# Editing a minibinder against an archaeal pyridoxamine 5'-phosphate oxidase family protein

The target is a pyridoxamine 5'-phosphate oxidase family protein from a Candidatus Bathyarchaeota archaeon.

Target sequence: MSPYKLPWMSEKEINELLDNQLMSRIAFIGDDYPYLIPFRYIRLDDSLYFHFTDYGKKMRLLNKDNRVCVQIESYAPDLSSYNFVSLRGSLEKVEAEKEKKRAVDKFYETGKEGISINFLAAHGFDPSEGWDAFKREDLVIMKLVDIVERVGLKGPD

The starting binder is an 89-residue miniprotein: SYRDARAIYVLYKALAIQAMADLQNPEELPVEDIRKHIKLFQYLLEASERALRAAEEEGIDEETKETYRGGIELAREALEMLRELLAAA

A model of the two together, with the target as the first chain:
């Protein structure tokens, strides 16, 4: 039994939040202080994926320690409603070409609609422009794996 | 099409947001990273220009087009700073 002032989110509520947001924040283990920056994500087969450049400070930190905390939230500006999910795990580079292409296709589809709801667009799209852009950049797809903590909290309602 | 142009814009804009964190401490950037950031913001510039042209052709609202003009300006400013850093390195 979870004795809490705030309700725990159900698995369905967590999945709905994760399906409907665009941006996350990722906390990296830093050399000195924690390092926190925002990243666009997508959800595919119950996993979270991010597209990163393959260089820069975030990559140098990940090379030392790839454990992270990912937070995704939604709230009304007056805080009449709020939901947040925190996930602690590790970031790994996706190596398999088919998995990369599926993730890139999902990122591209989300960008065409300009909002967070991706599950309705799961069928029959092959946007070669997104994949071509991905291939010509120094880009990687990162996946959150080995999740050791998954916490979802919501405001009273 | 405009939707394709917007999708490419969103791709590069999201990457540029990540890159802006590095640009808060530009003196700490390795030369190799400076070169890669230049390439990235060149692509953001191209993507922003494409999205603006496509939006004009399809009659998209002025507020949305201003977003793409902002992307163009951001990319130009970043490129100017990065090129100066590269020349000084």
């Amino acid at each position: 039994m979870s004795p809490y002032k705030l309700p725990w989110m159900s698995e369905k509520e967590i999945n709905e939040l994760l399906d409907n947001q665009l941006m996350s924040r990722i906390a990296f283990i830093g050399d000195d202080y924690p390092y926190l920056i925002p990243f666009r994500y997508i959800r595919l087969d119950d996993s979270l994926y991010f597209h990163f450049t393959d260089y820069g400070k975030k990559m140098r930190l990940l090379n030392k320690d790839n454990r992270v905390c990912v937070q995704i939230e939604s709230y009304a500006p007056d805080l009449s409603s709020y939901n947040f999910v925190s996930l602690r795990g590790s970031l790994e580079k996706v190596e398999a070409e088919k998995e990369k292409k599926r993730a890139v296709d999902k990122f591209y589809e989300t960008g065409k609609e300009g909002i967070s709801i991706n599950f309705l667009a799961a069928h029959g799209f092959d946007p070669s422009e997104g994949w071509d852009a991905f291939k010509r950049e120094d880009l990687v797809i990162m996946k959150l794996v080995d999740i050791v903590e998954r916490v979802g909290l919501k405001g009273p309602d | 099409s405009y939707r394709d142009a917007r999708a490419i814009y969103v791709l590069y804009k999201a990457l540029a947001i990540q890159a802006m964190a590095d640009l808060q401490n530009p003196e700490e950037l390795p030369v190799e990273d400076i070169r890669k950031h230049i390439k990235l913001f060149q692509y953001l510039l191209e993507a922003s220009e494409r999205a603006l042209r496509a939006a004009e052709e399809e009659g998209i609202d002025e507020e949305t087009k201003e977003t793409y003009r902002g992307g163009i300006e951001l990319a130009r400013e970043a490129l100017e700073m990065l090129r100066e850093l590269l020349a000084a390195a």

The target's site spans strands carrying Arg40 and His51, a loop around Tyr55, a helical stretch from Tyr108 to Glu113, and a patch around Phe134 and Arg136. The binder meets it with two helices. All structures and binding effects here are computed, not measured.

Each mutant is compared with the template, the best design so far. Edited residues are the binder's, and their contact partners are the target's.

## Mutant 1

With Arg6 to Asp and Ile8 to Gln, predicted affinity falls. Asp6 trades a hydrogen bond to the Lys112 backbone for a salt bridge with its side chain. Gln8 only grazes Tyr108, where isoleucine packed against Tyr108 and Glu129. The binder's Asp4 also loses Tyr108.

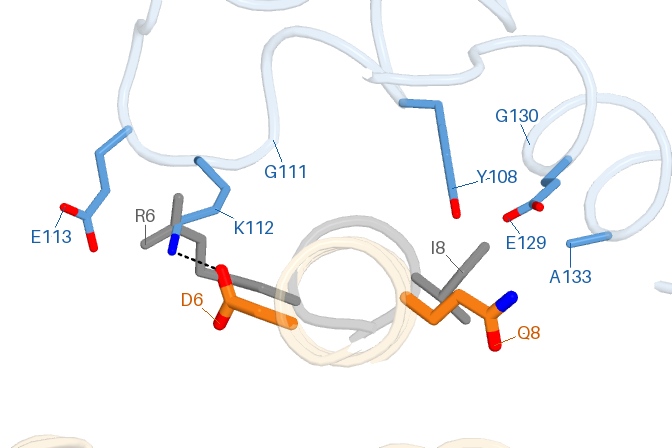
Arg6 to Asp and Ile8 to Gln near the target's Tyr108, Lys112 and Glu129, with old side chains gray, new ones orange and target residues blue. Each close-up shows one of several predicted models, with close polar atoms joined by dashes; the text follows the consensus of the predictions, so the two can differ.

## Mutant 2

Once Asp22 to Met and Tyr43 to Phe are made, the modelled interaction is severely undermined. No reliable pose emerges. Asp22 had hydrogen-bonded to the Lys57 backbone, which methionine's side chain is ill suited to do, and Tyr43 had rested on Arg136 and Glu137.

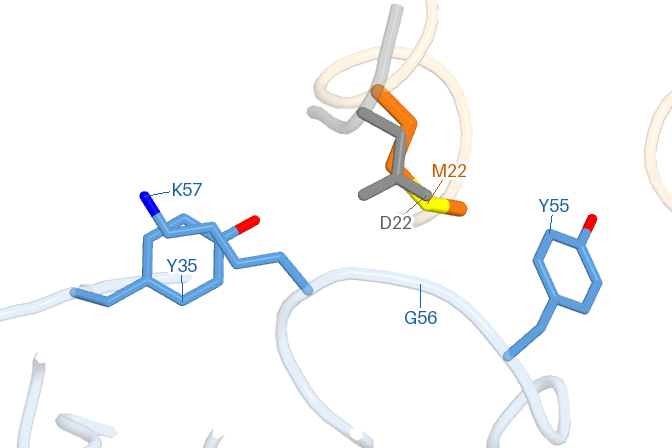
Asp22 to Met beside the target's Tyr55, Gly56 and Lys57.

## Mutant 3

Incorporating Arg6 to Tyr and Tyr12 to Arg is predicted to reduce affinity. Tyr6 lies against Gly111 and Ile115 without the old backbone hydrogen bond. Arg12 turns packing on Glu137 into a salt bridge but sits near Arg136, whose like charge may offset the gain.

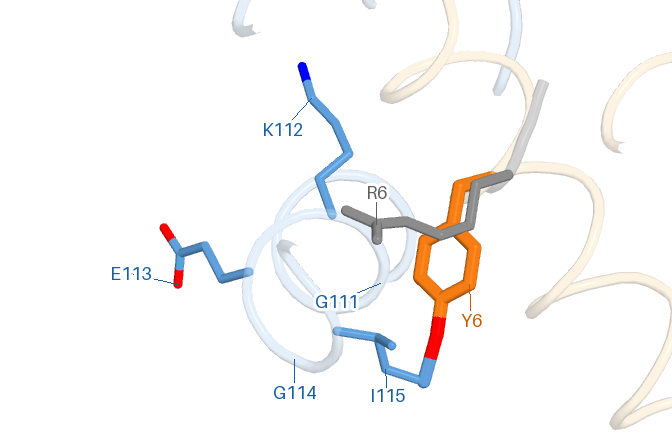
Arg6 to Tyr near the target's Gly111, Lys112 and Ile115.

## Mutant 4

With Arg6 to Tyr and Ala14 to Tyr, computed affinity stays about where it was. Tyr6 packs against Gly111 and Lys112, while Tyr14 keeps Arg40 and reaches Met23. The added packing may balance the loss of the backbone bond and of binder Arg3's salt bridge with Glu113.

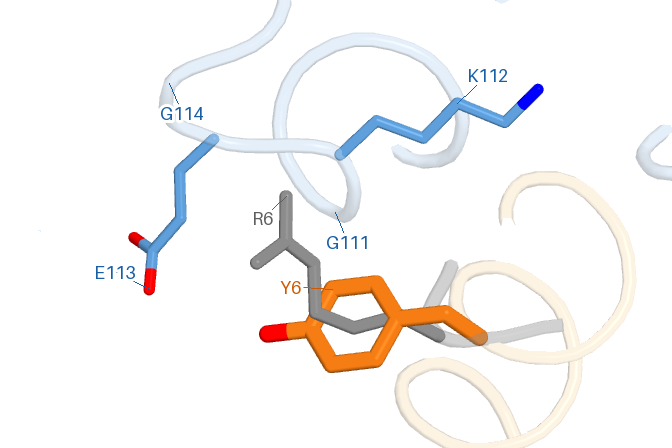
Arg6 to Tyr beside the target's Gly111 and Lys112.

## Mutant 5

Once Leu11 to Phe and Leu15 to Glu are made, the predicted interaction is strengthened. Both sit on the first helix. Phe11 keeps leucine's contact with His51 and reaches the aromatic Phe107 and Phe134. Glu15 gives up packing on Phe52 and Leu139 for a hydrogen bond to His51 and a salt bridge with Arg136. Each seems better matched to its surroundings, though their contributions cannot be separated. This mutant becomes the template.

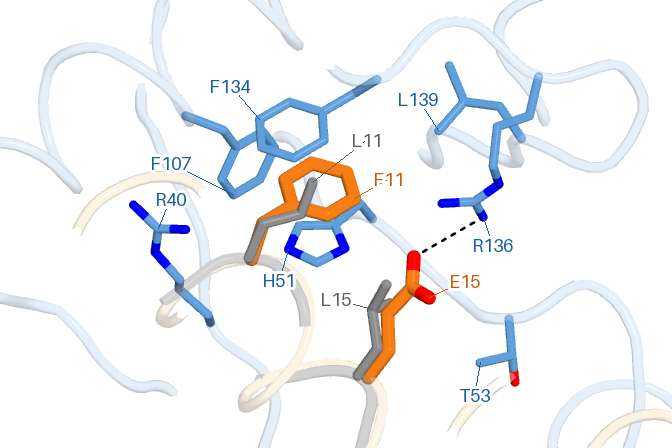
Leu11 to Phe and Leu15 to Glu among the target's His51, Phe107, Phe134 and Arg136.

## Mutant 6

Incorporating Arg3 to Gly and Ala14 to Asp is expected to boost affinity. Gly3 forfeits the salt bridge with Glu113. Asp14 adds one with Arg40, which alanine only packed against, and this plausibly outweighs the loss. Both edits are carried forward.

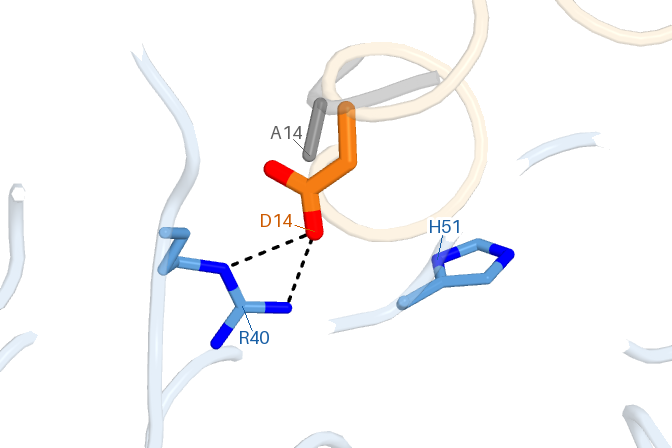
Ala14 to Asp beside the target's Arg40 and His51.

## Mutant 7

With Ile8 to Leu and Asp22 to Tyr, modelled affinity falls. Leu8 touches Phe134 as isoleucine did. Tyr22 lies along Tyr55, Gly56 and Lys57 but loses the backbone hydrogen bond, suggesting that packing is a poor substitute here.

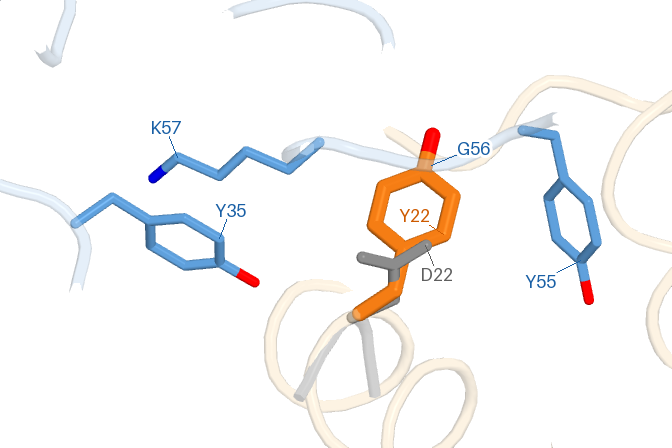
Asp22 to Tyr along the target's Tyr55, Gly56 and Lys57.

## Mutant 8

Once Pro30 to Asp, Lys36 to Trp and Leu40 to Tyr are made, the computed interaction is undermined. On the second helix, Trp36 keeps Tyr55 and reaches Glu137 and Asp138, acidic neighbours probably better suited to lysine, while the Asp54 salt bridge disappears. Positions 30 and 40 make little contact before or after.

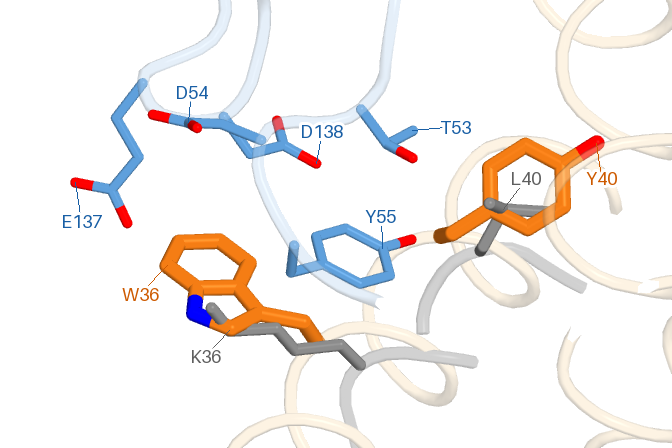
Lys36 to Trp and Leu40 to Tyr near the target's Asp54, Tyr55 and Asp138.

## Mutant 9

Incorporating Arg6 to His, Phe11 to Trp and Glu15 to Leu is predicted to reduce affinity. Trp11 extends to Val104 and Leu139. However, Leu15 cannot keep the polar bonds to His51 and Arg136, and His6 drops arginine's hydrogen bond to the Gly111 backbone. These losses may outweigh the larger ring's packing.

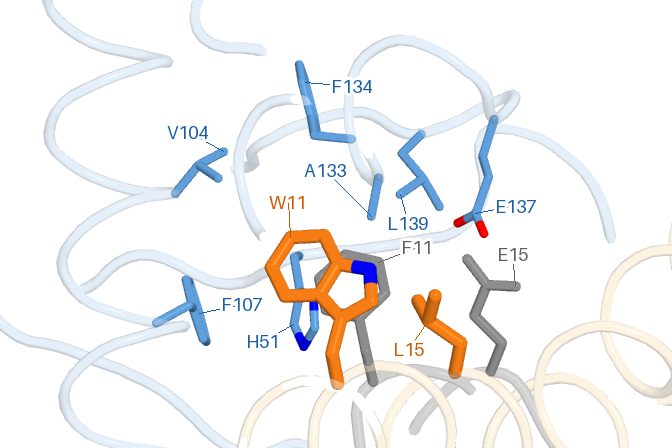
Phe11 to Trp and Glu15 to Leu near the target's His51, Phe107, Phe134 and Leu139.

## Mutant 10

With Ala7 to Asn and Asp22 to Arg, predicted affinity falls sharply. The binder has no dependable placement. Ala7 had nestled against Tyr108, Gly111 and Lys112, where asparagine may not fit. Arg22 replaces the acceptor for the Lys57 backbone with a positive charge. Either could be responsible.

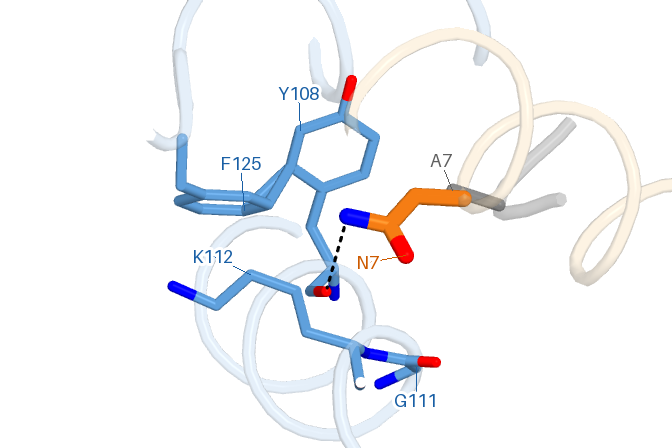
Ala7 to Asn near the target's Tyr108, Gly111 and Lys112.

## Mutant 11

Once Asp4 to Trp, Asp22 to Ala and Pro30 to Trp are made, the modelled interaction is greatly undermined. Trp4 spreads over Tyr108, Phe125 and Glu129, and Trp30 rests on Arg60. That packing apparently cannot repay the loss of Asp4's bonds to Tyr108 and Lys112 and Asp22's bond to Lys57.

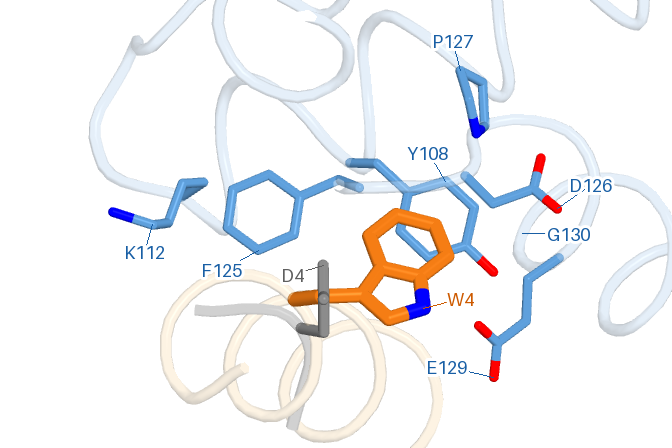
Asp4 to Trp near the target's Tyr108, Lys112, Phe125 and Glu129.

## Mutant 12

Incorporating Glu15 to Gly, Ala21 to Leu and Asp22 to Gln is expected to reduce affinity steeply. Gly15 abandons His51 and Arg136 and probably destabilizes the helix. Leu21 meets Ile37 as alanine did. Gln22, although polar, merely brushes Lys57 without bonding to its backbone.

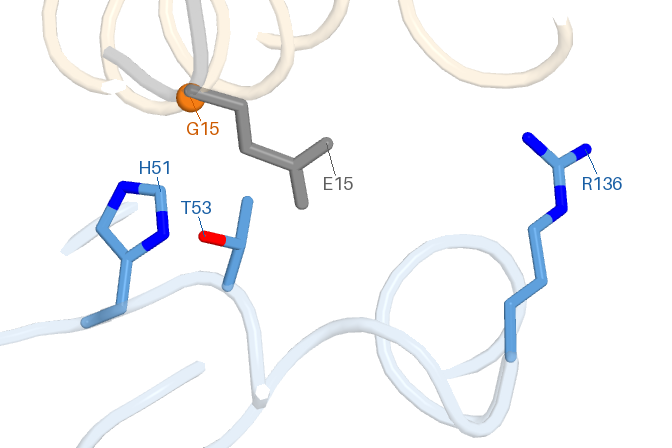
Glu15 to Gly near the target's His51, Thr53 and Arg136.

## Mutant 13

With Asp14 to Asn and Glu28 to Asp, computed affinity falls. Asn14 hydrogen-bonds to His51 and the Arg40 backbone but cannot form the salt bridge. Since loop position 28 only loses a faint touch on Arg60, the missing charge is the likelier cause.

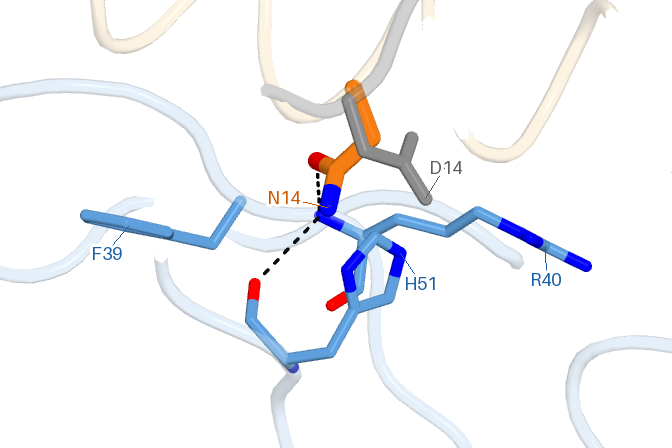
Asp14 to Asn beside the target's Arg40 and His51.

## Mutant 14

Once Gln18 to Lys and Lys36 to Trp are made, the predicted interaction is badly undermined. Gln18, whose amide can both donate and accept, had hydrogen-bonded to Thr53, Lys58 and the His51 backbone. Lys18 keeps only the last of these and may be repelled by Lys58. Trp36 stays on Tyr55 but loses the Asp54 salt bridge.

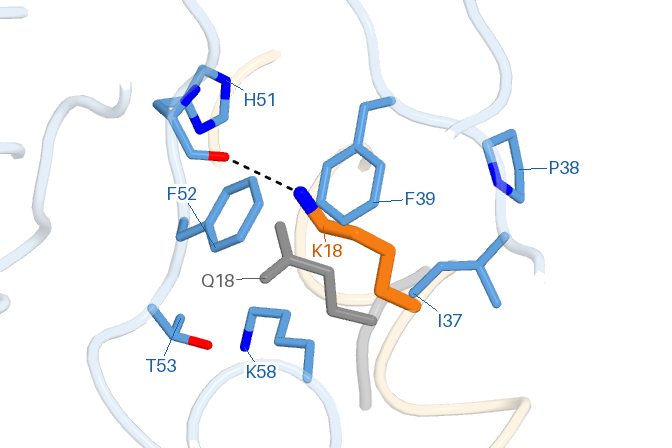
Gln18 to Lys near the target's His51, Thr53 and Lys58.

## Mutant 15

Incorporating Tyr12 to His, Leu29 to Ile and Gln42 to Glu is predicted to boost affinity. Their own contacts do not explain this: His12, like tyrosine, hardly reaches the target, and the others make no lasting contact. Elsewhere, the binder's Asp14 gains a hydrogen bond to His51 and its Leu40 settles on Tyr55, while its Lys36 loses Asp54. All three edits enter the template.

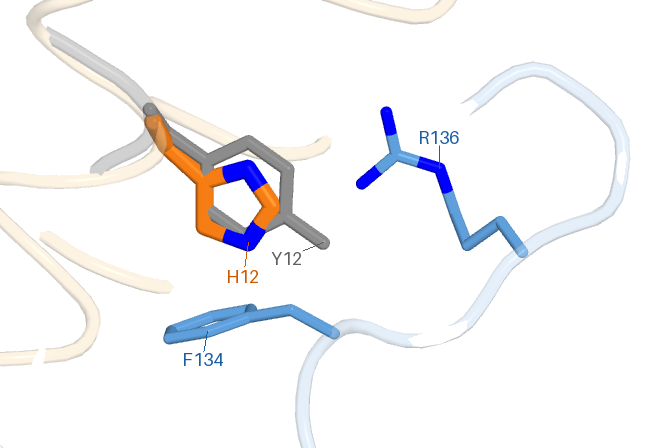
Tyr12 to His near the target's Phe134 and Arg136.

## Mutant 16

With Glu15 to Gln and Gln18 to Glu, modelled affinity falls. Gln15 reduces the Arg136 salt bridge to a hydrogen bond and no longer bonds to His51. Glu18 pairs with Lys58 but leaves His51 and Thr53, and the binder's Asp22 loses Lys57. Where the charge sits seems to matter, since net charge is unchanged.

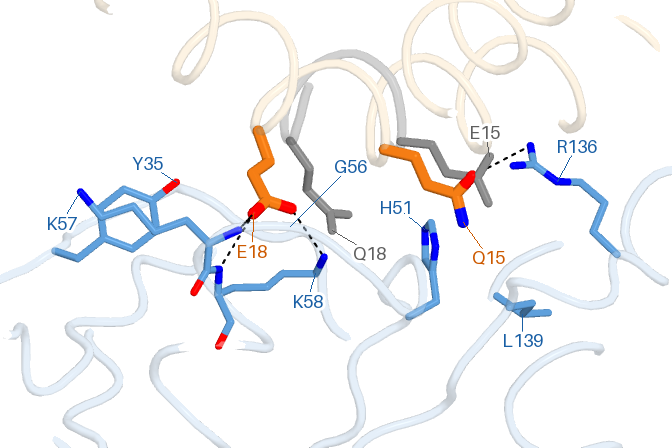
Glu15 to Gln and Gln18 to Glu near the target's His51, Lys58 and Arg136.

## Mutant 17

Once Asp4 to Gln and Lys36 to Gly are made, the computed interaction is undermined. Gln4 replaces an unfavorable like-charge approach to Glu129 with a hydrogen bond, but surrenders the bonds to Tyr108 and Lys112. Gly36 bonds to Tyr55 through its backbone, yet loses the packing there and may loosen the second helix.

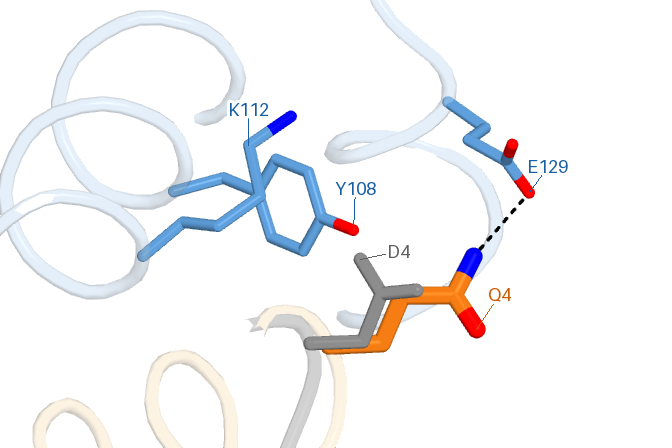
Asp4 to Gln among the target's Tyr108, Lys112 and Glu129.

## Mutant 18

Incorporating Asp14 to Asn and Glu15 to Ile is expected to reduce affinity greatly. Asn14 only packs against Arg40, and Ile15 against His51 and Leu139. The salt bridges to both arginines and the hydrogen bonds to His51 vanish, which probably explains the drop.

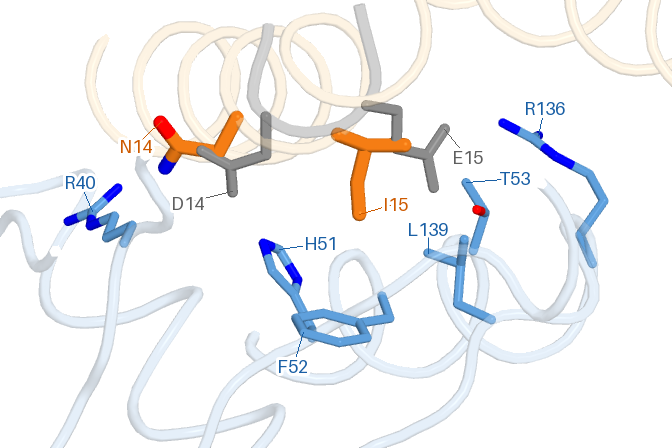
Asp14 to Asn and Glu15 to Ile near the target's Arg40, His51 and Arg136.

## What the target wants

The best design is mutant 15, with a confidently modelled interface and predicted binding far better than the start's. It carries Arg3 to Gly, Leu11 to Phe, Tyr12 to His, Ala14 to Asp, Leu15 to Glu, Leu29 to Ile and Gln42 to Glu.

Final sequence: SYGDARAIYVFHKDEAIQAMADLQNPEEIPVEDIRKHIKLFEYLLEASERALRAAEEEGIDEETKETYRGGIELAREALEMLRELLAAA

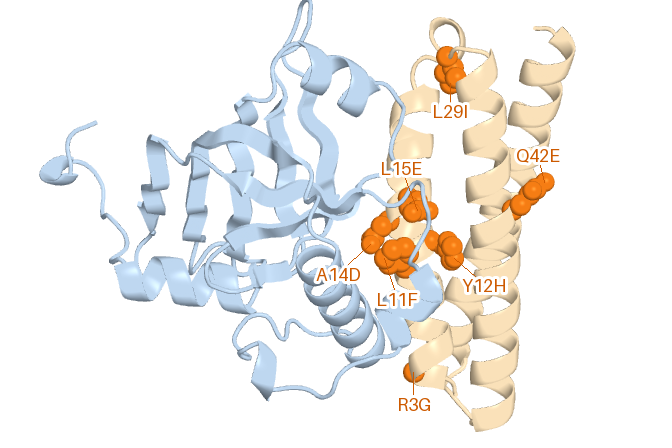
The final complex, with the target pale blue, the binder pale orange and side chains that differ from the start as orange spheres.

Because the edits came in groups, each position's role is inferred. On the binder's first helix, the predictions favor acids at 14 and 15, facing the target's Arg40, His51 and Arg136. They also favor phenylalanine at 11 against Phe134, glutamine at 18 bonding to Thr53 and Lys58, and aspartate at 22 for the Lys57 backbone. Nearer the helix's start, Asp4 pairs with Lys112, a small Ala7 fits against Gly111, and Ile8 packs on Phe134. On the second helix, the binder's Asp33, Lys36, His37 and Leu40 gather around the target's Tyr55.

The predictions argue against neutralizing positions 14 or 15, charging position 18, or trading polar bonds for bulky packing. Asp22 looks especially worth keeping, as every mutant that replaces it is predicted to bind more weakly.